Review of an antibody Fv designed against Cphy_2398

The starting design is an antibody Fv modelled against the UPF0102 protein Cphy_2398 of Lachnoclostridium phytofermentans, where it sits across a helix, the following loop and nearby strands. All structures and outcomes here are computed, and none rests on measurement.

Target sequence: MNKKVEGLTKETEAANYLSEQGYQILARNYRCRLGEIDIVARENGYLVFVEVKYRTNVEKGFPEEAITIQKQRRITNTAKYYLLVNRLPESTPCRFDVVVMLKEEIRLIKNAFDAYGS

Starting design: VH: QVQLVQSGAEVKKPGSSVKVSCKASGGTISNYAINWVRQAPGQGLEWMGGINNLYDNTNYAQKFQGRVTITADKSTSTAYMELSSLRSEDTAVYYCAREDNQNPDLLHAMDVWGQGTTVTVSS VL: QSVLTQPPSASGTPGQRVTISCSGSSSNIGYFGANWYQQLPGTAPKLLIYDNDKRPSGVPDRFSGSKSGTSASLAISGLQSEDEADYYCAALDYKSRETVFGGGIKLTVL

Modelled complex:
Amino acid sequence: MNKKVEGLTKETEAANYLSEQGYQILARNYRCRLGEIDIVARENGYLVFVEVKYRTNVEKGFPEEAITIQKQRRITNTAKYYLLVNRLPESTPCRFDVVVMLKEEIRLIKNAFDAYGS
Amino acid sequence: QVQLVQSGAEVKKPGSSVKVSCKASGGTISNYAINWVRQAPGQGLEWMGGINNLYDNTNYAQKFQGRVTITADKSTSTAYMELSSLRSEDTAVYYCAREDNQNPDLLHAMDVWGQGTTVTVSS
Amino acid sequence: QSVLTQPPSASGTPGQRVTISCSGSSSNIGYFGANWYQQLPGTAPKLLIYDNDKRPSGVPDRFSGSKSGTSASLAISGLQSEDEADYYCAALDYKSRETVFGGGIKLTVL
């Protein structure tokens, strides 16, 4: 299975995992001119923007902080766009989570990073 | 094929309130926004506000803030707009219109419109 | 006063191409683009163009839209008598969080 097809399968696994954790999935593969967000969900009163990280073989430890500042900025800008498009106020409780998948292990990191520029 | 069916025409006195209903048939409103747009005789379209049923979030045009209340009942697929403290200049046709904010290929288009409800405010 | 500016009227003869303009700002058309609605006499508005240049199912390809900077245009080629209607541009404005409309343009087919 090539990496692109495997990545789509892993995003589905991540969405299913999040649903089992009590997340309500609102959107998958959200894209706009500013960037993309893998999963948008609602959980515990938050609008949650989720990045899915997938690794097949990482020998140098777990990649919890593999999301670059440039990627964090793109996700933040895309989240702000999502709020505007849905007419949600800037005060909307938001959170950025990461789902890390390494082989058969799934780890959920709530509040993985703060909004860039806020 | 989704249709939006609105309640019938109303004649109201100044100072009273009107509540217009908008029922979706052939579909649901649960994952859509319902907007309210009015048109006074011989005038253009004016956005009054809307409700995003996915997020249960309401937004009102500044002009109508404090006089308009927009609600929805997802179980009956019906949205409501109530305008209070009516004046003669509120005489207009009131439309509801559906907006699909979930589809990233659609950007805030009102793709389905109700037939309109005429509200006449006279003494 | 409408937030989006349209001329009040336009005219053409059958078979002509007519272009209808709409001026906005960086917080509306410039940021989100524009939609267009057709309103035939005595009827509800109908979505004609979305996302600047896209047509819903059932809208003839003689209707086309475009955007340049903060302005939008609607073009109607092969003008027909049934195209006589009011045309409204619309956009989301992120500063007000409102949908804003142009004042409408009455198209007359002579």

Binder residues carry H: or L: for the heavy or light chain, and target residues have no prefix. Numbering is sequential along each chain and follows no antibody scheme.

The target's loop residue Arg87 lies between the two chains, forming a salt bridge with H:Glu99 and hydrogen bonds with L:Thr99 and the backbone of L:Arg97. In CDR-H2, H:Tyr55 rests against Leu26, Tyr82, Asn86 and Leu88. In CDR-L1, L:Tyr31 and L:Phe32 cover Tyr81 and Leu84 on the helix. Each round applies substitutions to the best design so far, called the incumbent.

Round 1 puts H:N57I and L:K95S on the binder, and predicted binding is probably down. Isoleucine cannot keep the asparagine's hydrogen bond to the Arg87 backbone, and its packing moves from Leu88 to Pro89. The H:Glu99 salt bridge also goes, while position L:95 makes no lasting contact either way. A looser hold on Arg87 may be the cost, and the incumbent stays.

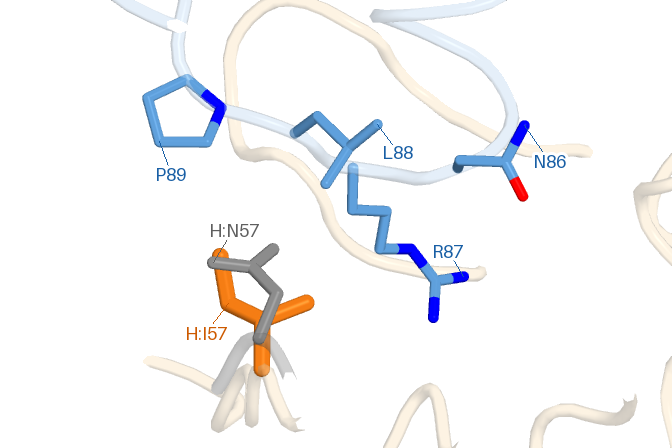
H:N57I beside Arg87, Leu88 and Pro89, with the old side chain gray, the new one orange and target residues blue. Only one of the repeated predictions is pictured each time, with dashes for its possible hydrogen bonds; the discussion ignores those that don't recur across predictions.

In round 2, H:Y55E with H:N101S is predicted to be neutral for binding. Glutamate keeps the hydrogen bond to Tyr82 and trades packing on Leu26 and Leu88 for a salt bridge with Arg42, which may compensate. H:Ser101 is as marginal as the asparagine before it. Neither is kept.

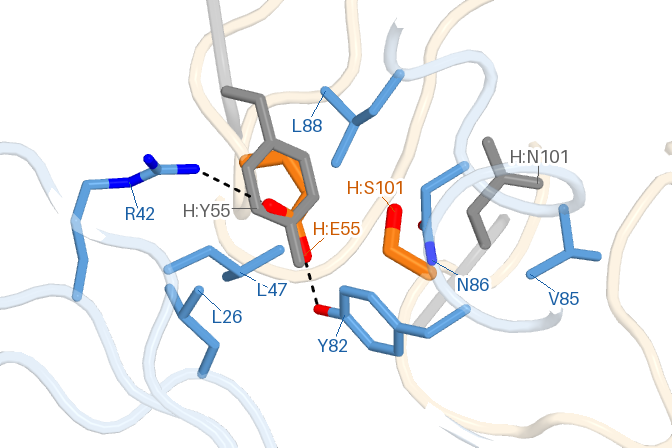
H:Y55E and H:N101S with Arg42, Tyr82, Val85 and Asn86.

Round 3 tries H:H108Y and L:Y31I: modelled binding deteriorates. L:Ile31 retains the backbone hydrogen bond to Arg33 but loses the ring's packing on Arg33, Tyr81 and Leu84. H:Tyr108 only grazes Val85, where histidine packed. Thinner coverage of the helix is a plausible cause, and both are dropped.

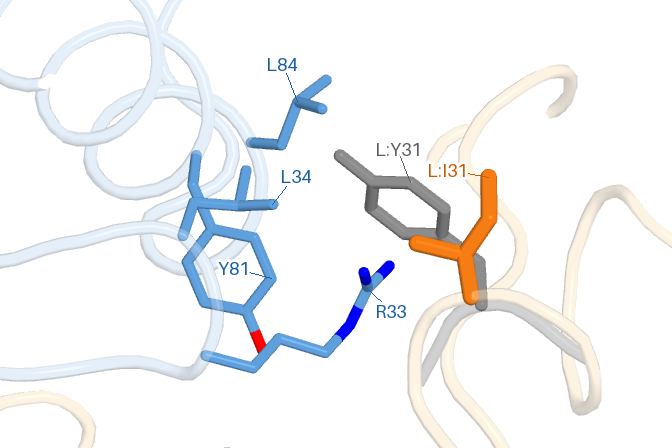
L:Y31I near Arg33, Tyr81 and Leu84.

With H:Y55W, H:N59D, H:E99Q and H:P104W in round 4, predicted binding is flat. H:Trp55 reaches Arg42 and Leu47 but gives up the hydrogen bond to Tyr82. H:Trp104 packs against Arg31, and H:Asp59 stays against Arg87. Uncharged H:Gln99 forfeits the salt bridge, so added packing may be offsetting lost polar contacts. The incumbent stands.

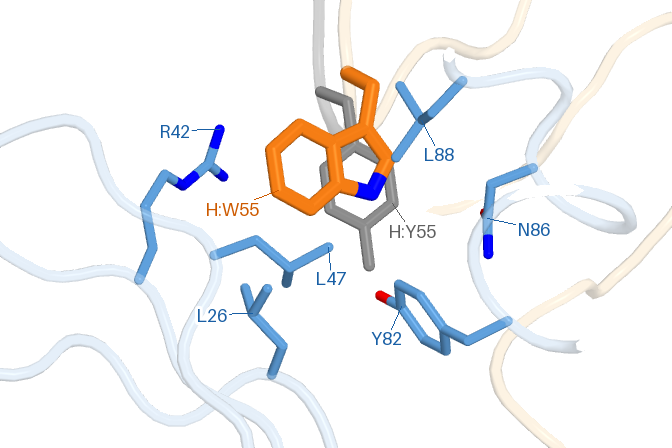
H:Y55W among Leu26, Arg42, Leu47 and Tyr82.

Applied in round 5, L:R97K and L:T99D are predicted to be neutral. Lysine keeps the backbone hydrogen bond to Arg87 and leaves Pro89. Aspartate turns the threonine's hydrogen bond with Arg87 into a salt bridge, but H:Glu99 loses its own, suggesting that the arginine simply changes partners. The pair is set aside.

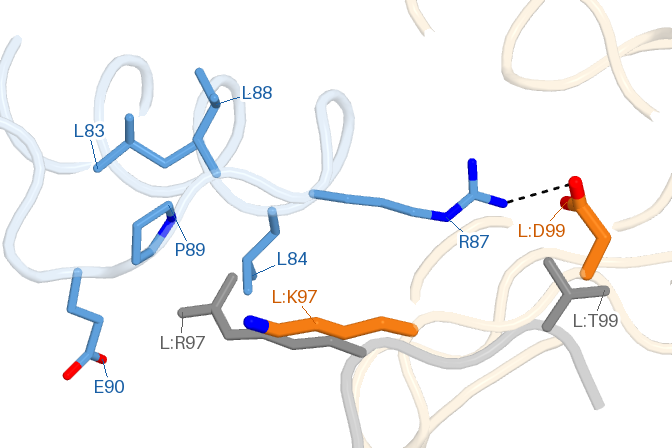
L:R97K and L:T99D around Arg87 and Pro89.

Round 6 brings H:P104D and H:H108W: computed binding probably deteriorates. Aspartate finds no stable partner where proline brushed Arg31, and tryptophan meets only Val85, as the smaller histidine did. Elsewhere the L:Arg97 backbone loses its hydrogen bond to Arg87, which may outweigh new H:Asn103 contacts with Arg28 and Asn29. Neither is adopted.

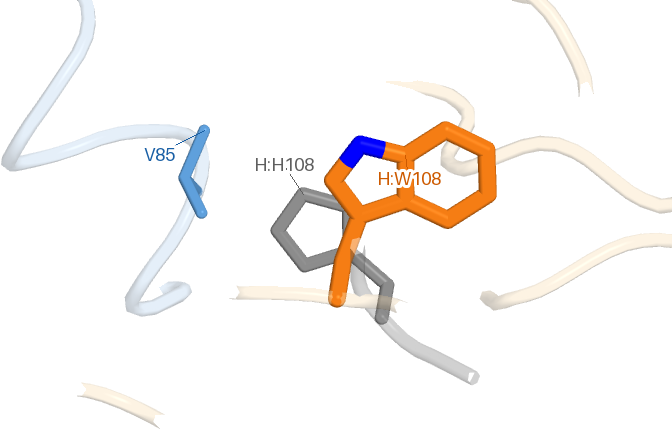
H:H108W next to Val85.

With H:L54V and H:Q102Y in round 7, predicted binding is probably down. Valine preserves the leucine's contacts with Leu26 and Arg42, and tyrosine, like glutamine, hardly reaches Leu26. The cost may be indirect, since neighbouring H:Tyr55 loses its hydrogen bond to Tyr82 and its packing against Leu26 and Asn86. The incumbent remains.

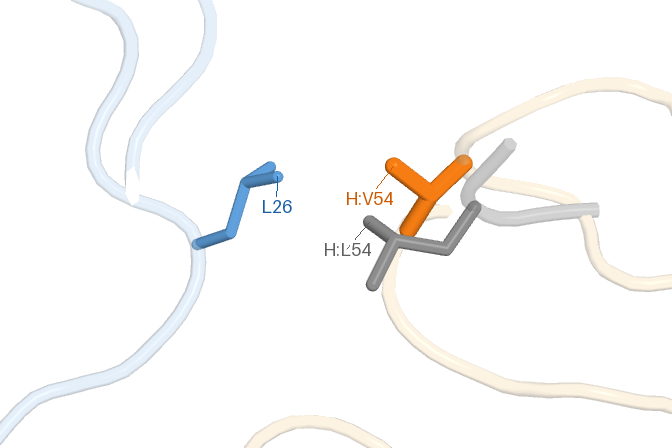
H:L54V next to Leu26.

In round 8, H:Y55Q with H:N59W is expected to be neutral for binding. Glutamine still hydrogen-bonds to Tyr82 and touches Asn86, though it leaves Leu26 and Leu88. Tryptophan lies against Arg87 as asparagine did. The H:Glu99 salt bridge disappears while CDR-H3 gains packing on Tyr30 and Tyr81, perhaps an even exchange. Neither goes forward.

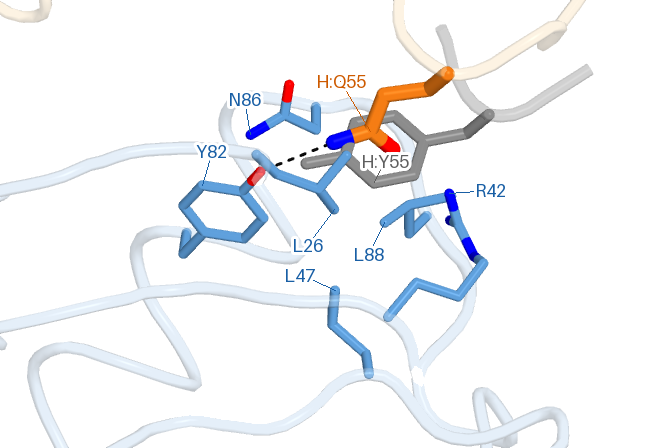
H:Y55Q among Leu26, Tyr82, Asn86 and Leu88.

Round 9 combines H:N52S, L:Y31Q, L:F32R and L:R97I: modelled binding deteriorates sharply. The complex is too uncertain for new contacts to be read. The old residues held Asn86, the Tyr81 and Leu84 surface, and the Arg87 loop. Making both CDR-L1 aromatics polar plausibly suits that nonpolar surface poorly, but no single substitution can be blamed. All are discarded.

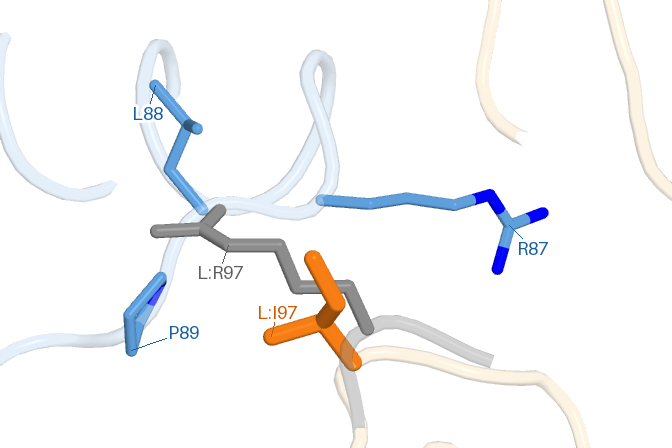
L:R97I with Arg87, Leu88 and Pro89, the old binder laid onto the new pose.

Round 10 puts H:N52S and L:F32Y on the binder, and predicted binding is down. Serine bonds to the backbone of Asn86 in place of its side chain. Tyrosine keeps Tyr81 and Leu84 but exchanges Val85 for Leu34. H:His108 also leaves Val85 and H:Leu54 loses its bond to Arg42, suggesting a less favorable seating overall. The incumbent stays.

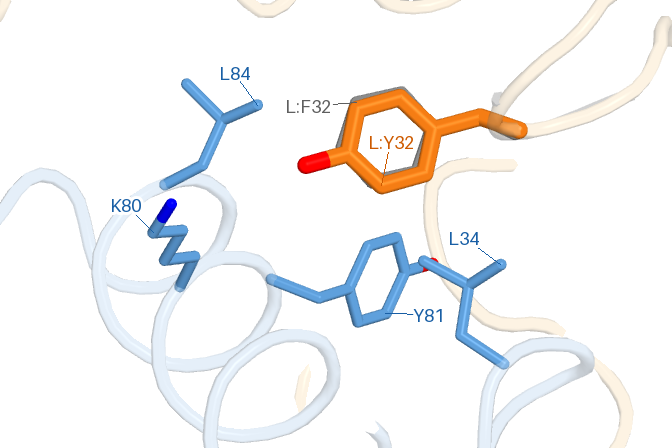
L:F32Y with Leu34, Tyr81 and Leu84, the old binder laid onto the new pose.

Applied in round 11, H:Y55F and L:R97K are predicted to benefit binding. Without the hydroxyl, H:Phe55 loses the hydrogen bond to Tyr82, yet it keeps all the tyrosine's packing and adds Leu47. A nonpolar ring seems well suited to this leucine-rich patch. Lysine again holds Arg87 through its backbone and leaves Pro89. Round 5 hints that lysine contributes less, though neither substitution is tested alone. Both enter the new incumbent.

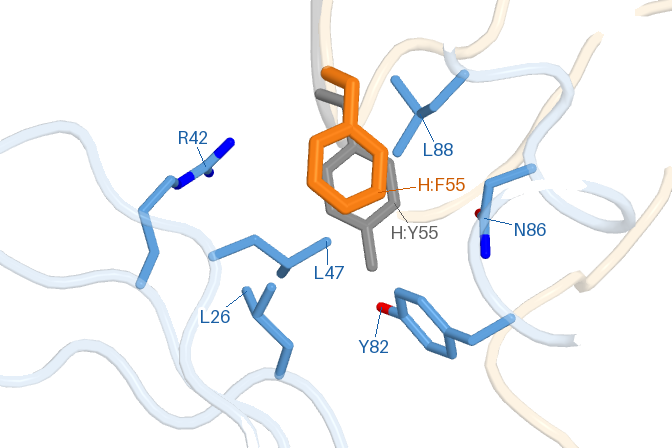
H:Y55F among Leu26, Leu47, Tyr82 and Leu88.

Round 12 tries H:L107K and L:Y94S: computed binding improves slightly. Lysine keeps the leucine's contact with Tyr81 and adds Val85, presumably through its long aliphatic stem. Serine gives up most of the tyrosine's contact with Leu84, a loss the pair evidently absorbs. Both are carried forward.

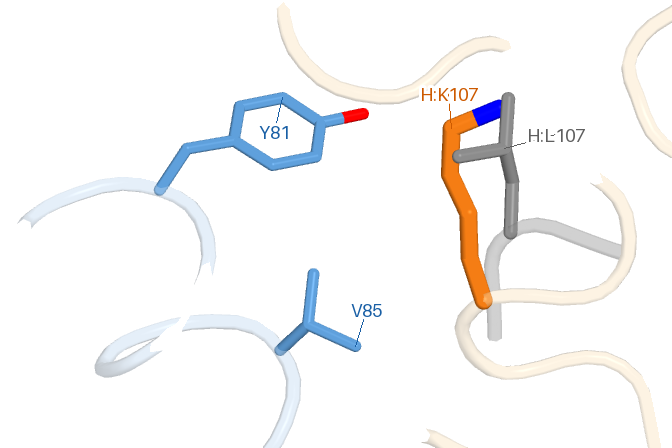
H:L107K beside Tyr81 and Val85.

With H:F55L and H:Q102N in round 13, predicted binding is down. Leucine retains Leu26 and Asn86 and adds a backbone bond to Arg42, but no longer reaches Leu47, Tyr82 or Leu88. H:Gln102 by now hydrogen-bonds to Tyr82 and Asn86, and the shorter asparagine swaps Asn86 for the Leu26 backbone. Either loss of reach could matter, and both are dropped.

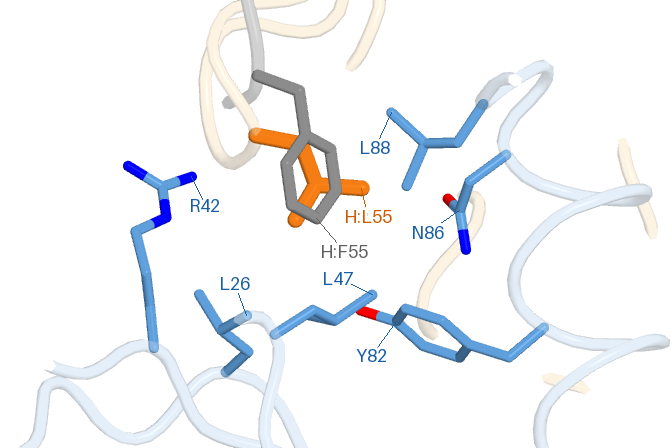
H:F55L among Leu26, Arg42, Leu47 and Tyr82.

In round 14, H:N31D, H:L54G, H:F55L and H:Q102F are predicted to be strongly detrimental. Glycine removes the side chain that met Leu26, H:Leu55 touches only Asn86, and H:Phe102 cannot make the glutamine's hydrogen bonds. H:Asn52 also loses its bonds to Asn86, while position H:31 stays out of contact. Stripping packing and polar contacts from one patch likely explains the size of the fall. None is kept.

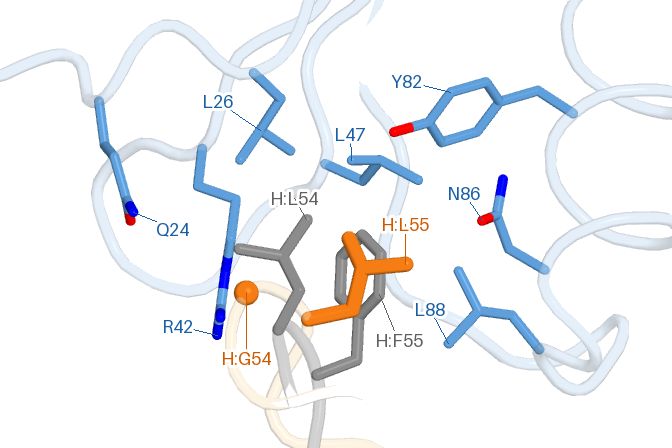
H:F55L and H:L54G near Leu26, Arg42, Tyr82 and Asn86.

Round 15 combines H:F55H, H:N57E, H:Q102I and H:K107I: modelled binding holds steady. Histidine keeps most of the ring's packing and hydrogen-bonds to Arg42 and Tyr82. That may offset the hydrogen bonds lost with H:Glu57, which lies against Leu88 and Pro89, and H:Ile102, which lies against Ala27 and Tyr82. H:Ile107 only skims Tyr81. The incumbent stands.

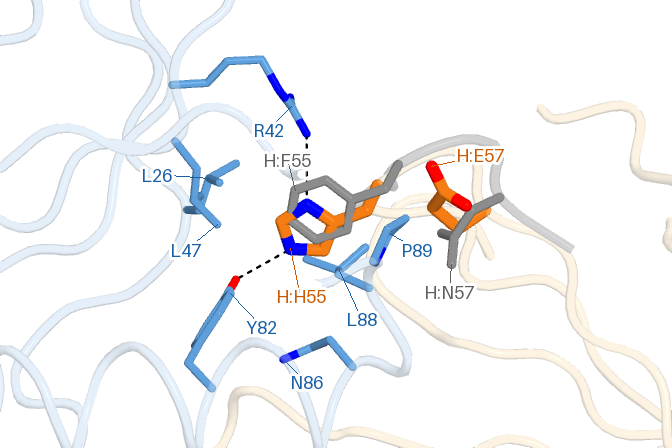
H:F55H and H:N57E with Arg42, Tyr82, Leu88 and Pro89.

Round 16 puts H:H108N, L:N52D, L:S94Y and L:K97R on the binder, and predicted binding is flat. The two reversions restore tyrosine against Leu84 and arginine against Pro89. H:Asn108 bonds to the Val85 backbone, and L:Asp52 stays off the target. Packing lost elsewhere on Tyr81 and Val85 may cancel these gains, and the set is not adopted.

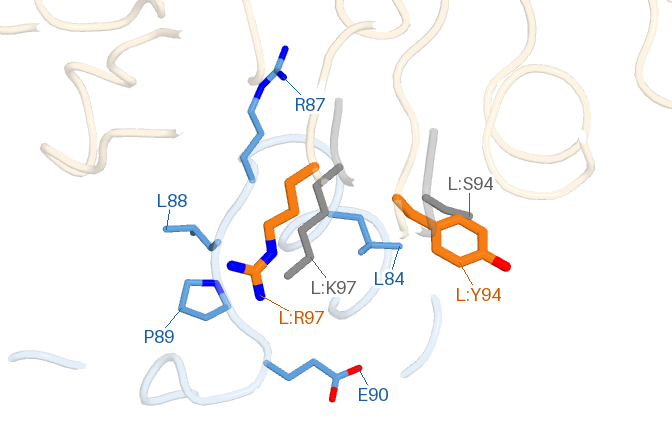
L:K97R and L:S94Y near Leu84, Arg87 and Pro89.

Applied in round 17, H:N101P and L:N52D are predicted to be neutral. Proline rests on Asn86 where asparagine rested on Val85, apparently a like-for-like trade at the end of the helix. Position L:52 again finds no partner. The incumbent is unchanged.

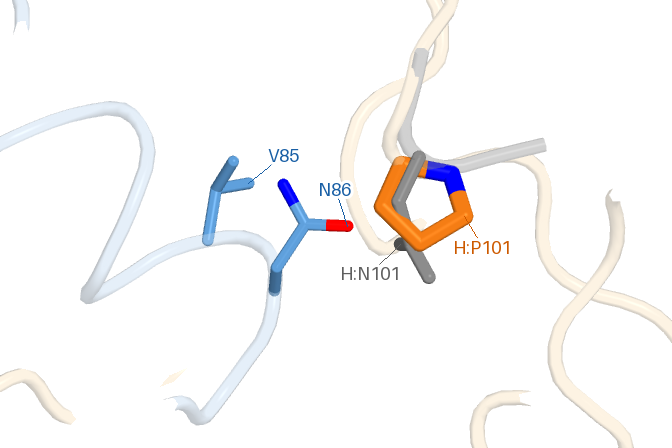
H:N101P beside Val85 and Asn86.

Round 18 brings H:N57I, H:N101P, H:H108T and L:S96T: computed binding improves slightly. Isoleucine keeps Leu88 but sheds the hydrogen bonds to the Asn86 and Arg87 backbone. Proline now spans Val85 and Asn86, while the threonines make little or no contact. L:Leu92 and L:Lys97 gain packing on Arg87. Since H:N57I and H:N101P appeared earlier without a gain, the benefit may depend on context. All four join the incumbent.

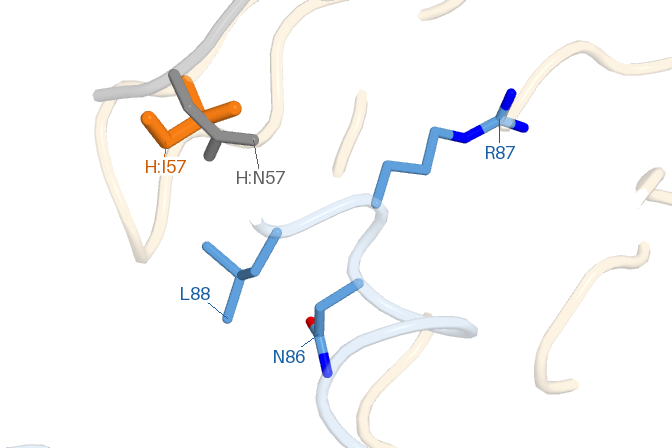
H:N57I beside Asn86, Arg87 and Leu88.

With H:P101N and H:Q102F in round 19, predicted binding is down. Asparagine gains a hydrogen bond to Asn86 but leaves Val85. Phenylalanine moves onto Leu26, abandoning the glutamine's bonds to Tyr82 and Asn86, and H:Asn52 loses a bond to Asn86 too. Disruption of this polar network is a likely cause, and both are rejected.

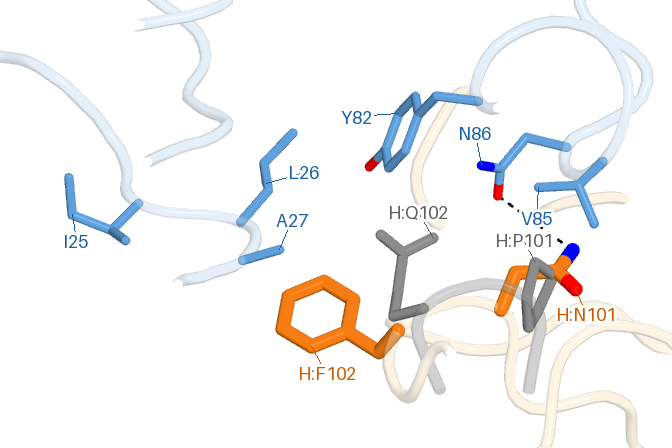
H:Q102F and H:P101N with Leu26, Tyr82, Val85 and Asn86.

The best design overall is that of round 18, carrying H:Y55F, H:N57I, H:N101P, H:L107K, H:H108T, L:Y94S, L:S96T and L:R97K. It is predicted to bind far better than the start, and its interface is modelled with confidence.

Final design: VH: QVQLVQSGAEVKKPGSSVKVSCKASGGTISNYAINWVRQAPGQGLEWMGGINNLFDITNYAQKFQGRVTITADKSTSTAYMELSSLRSEDTAVYYCAREDPQNPDLKTAMDVWGQGTTVTVSS VL: QSVLTQPPSASGTPGQRVTISCSGSSSNIGYFGANWYQQLPGTAPKLLIYDNDKRPSGVPDRFSGSKSGTSASLAISGLQSEDEADYYCAALDSKTKETVFGGGIKLTVL

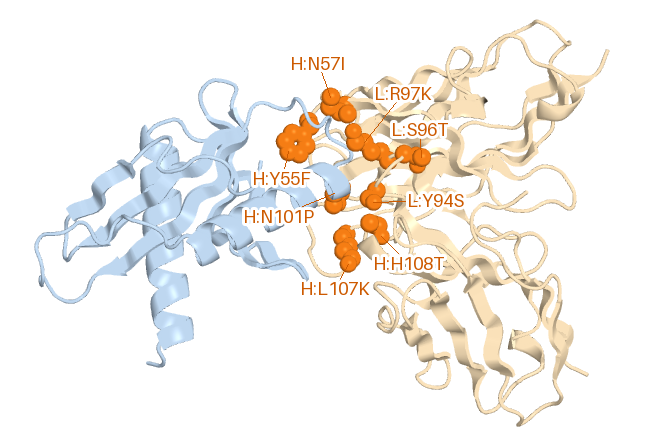
The whole final complex, with the target pale blue, the binder pale orange and side chains that differ from the start as orange spheres.

The predictions favor a ring at H:55, preferably phenylalanine, in the patch formed by Leu26, Leu47, Tyr82, Asn86 and Leu88, with H:Leu54 alongside. Polar replacements that hydrogen-bond to Tyr82 appear tolerated. They also favor the amides H:Asn52 and H:Gln102 around Asn86, with H:Pro101 on the end of the helix and the aromatics L:Tyr31 and L:Phe32 over Tyr81 and Leu84. Arg87 stays enclosed by H:Trp47, H:Asn59, H:Glu99, L:Leu92, L:Lys97 and L:Thr99, although several variants lose its salt bridge with H:Glu99 at no net predicted cost, and a second acid brings no evident gain.

The predictions disfavor designs with leucine at H:55, a smaller residue at H:54, serine at H:52, an aromatic at H:102, a large ring at H:108, or replacements for the CDR-L1 aromatics. Each of these was tried alongside other substitutions, so they are tendencies of the combinations tested.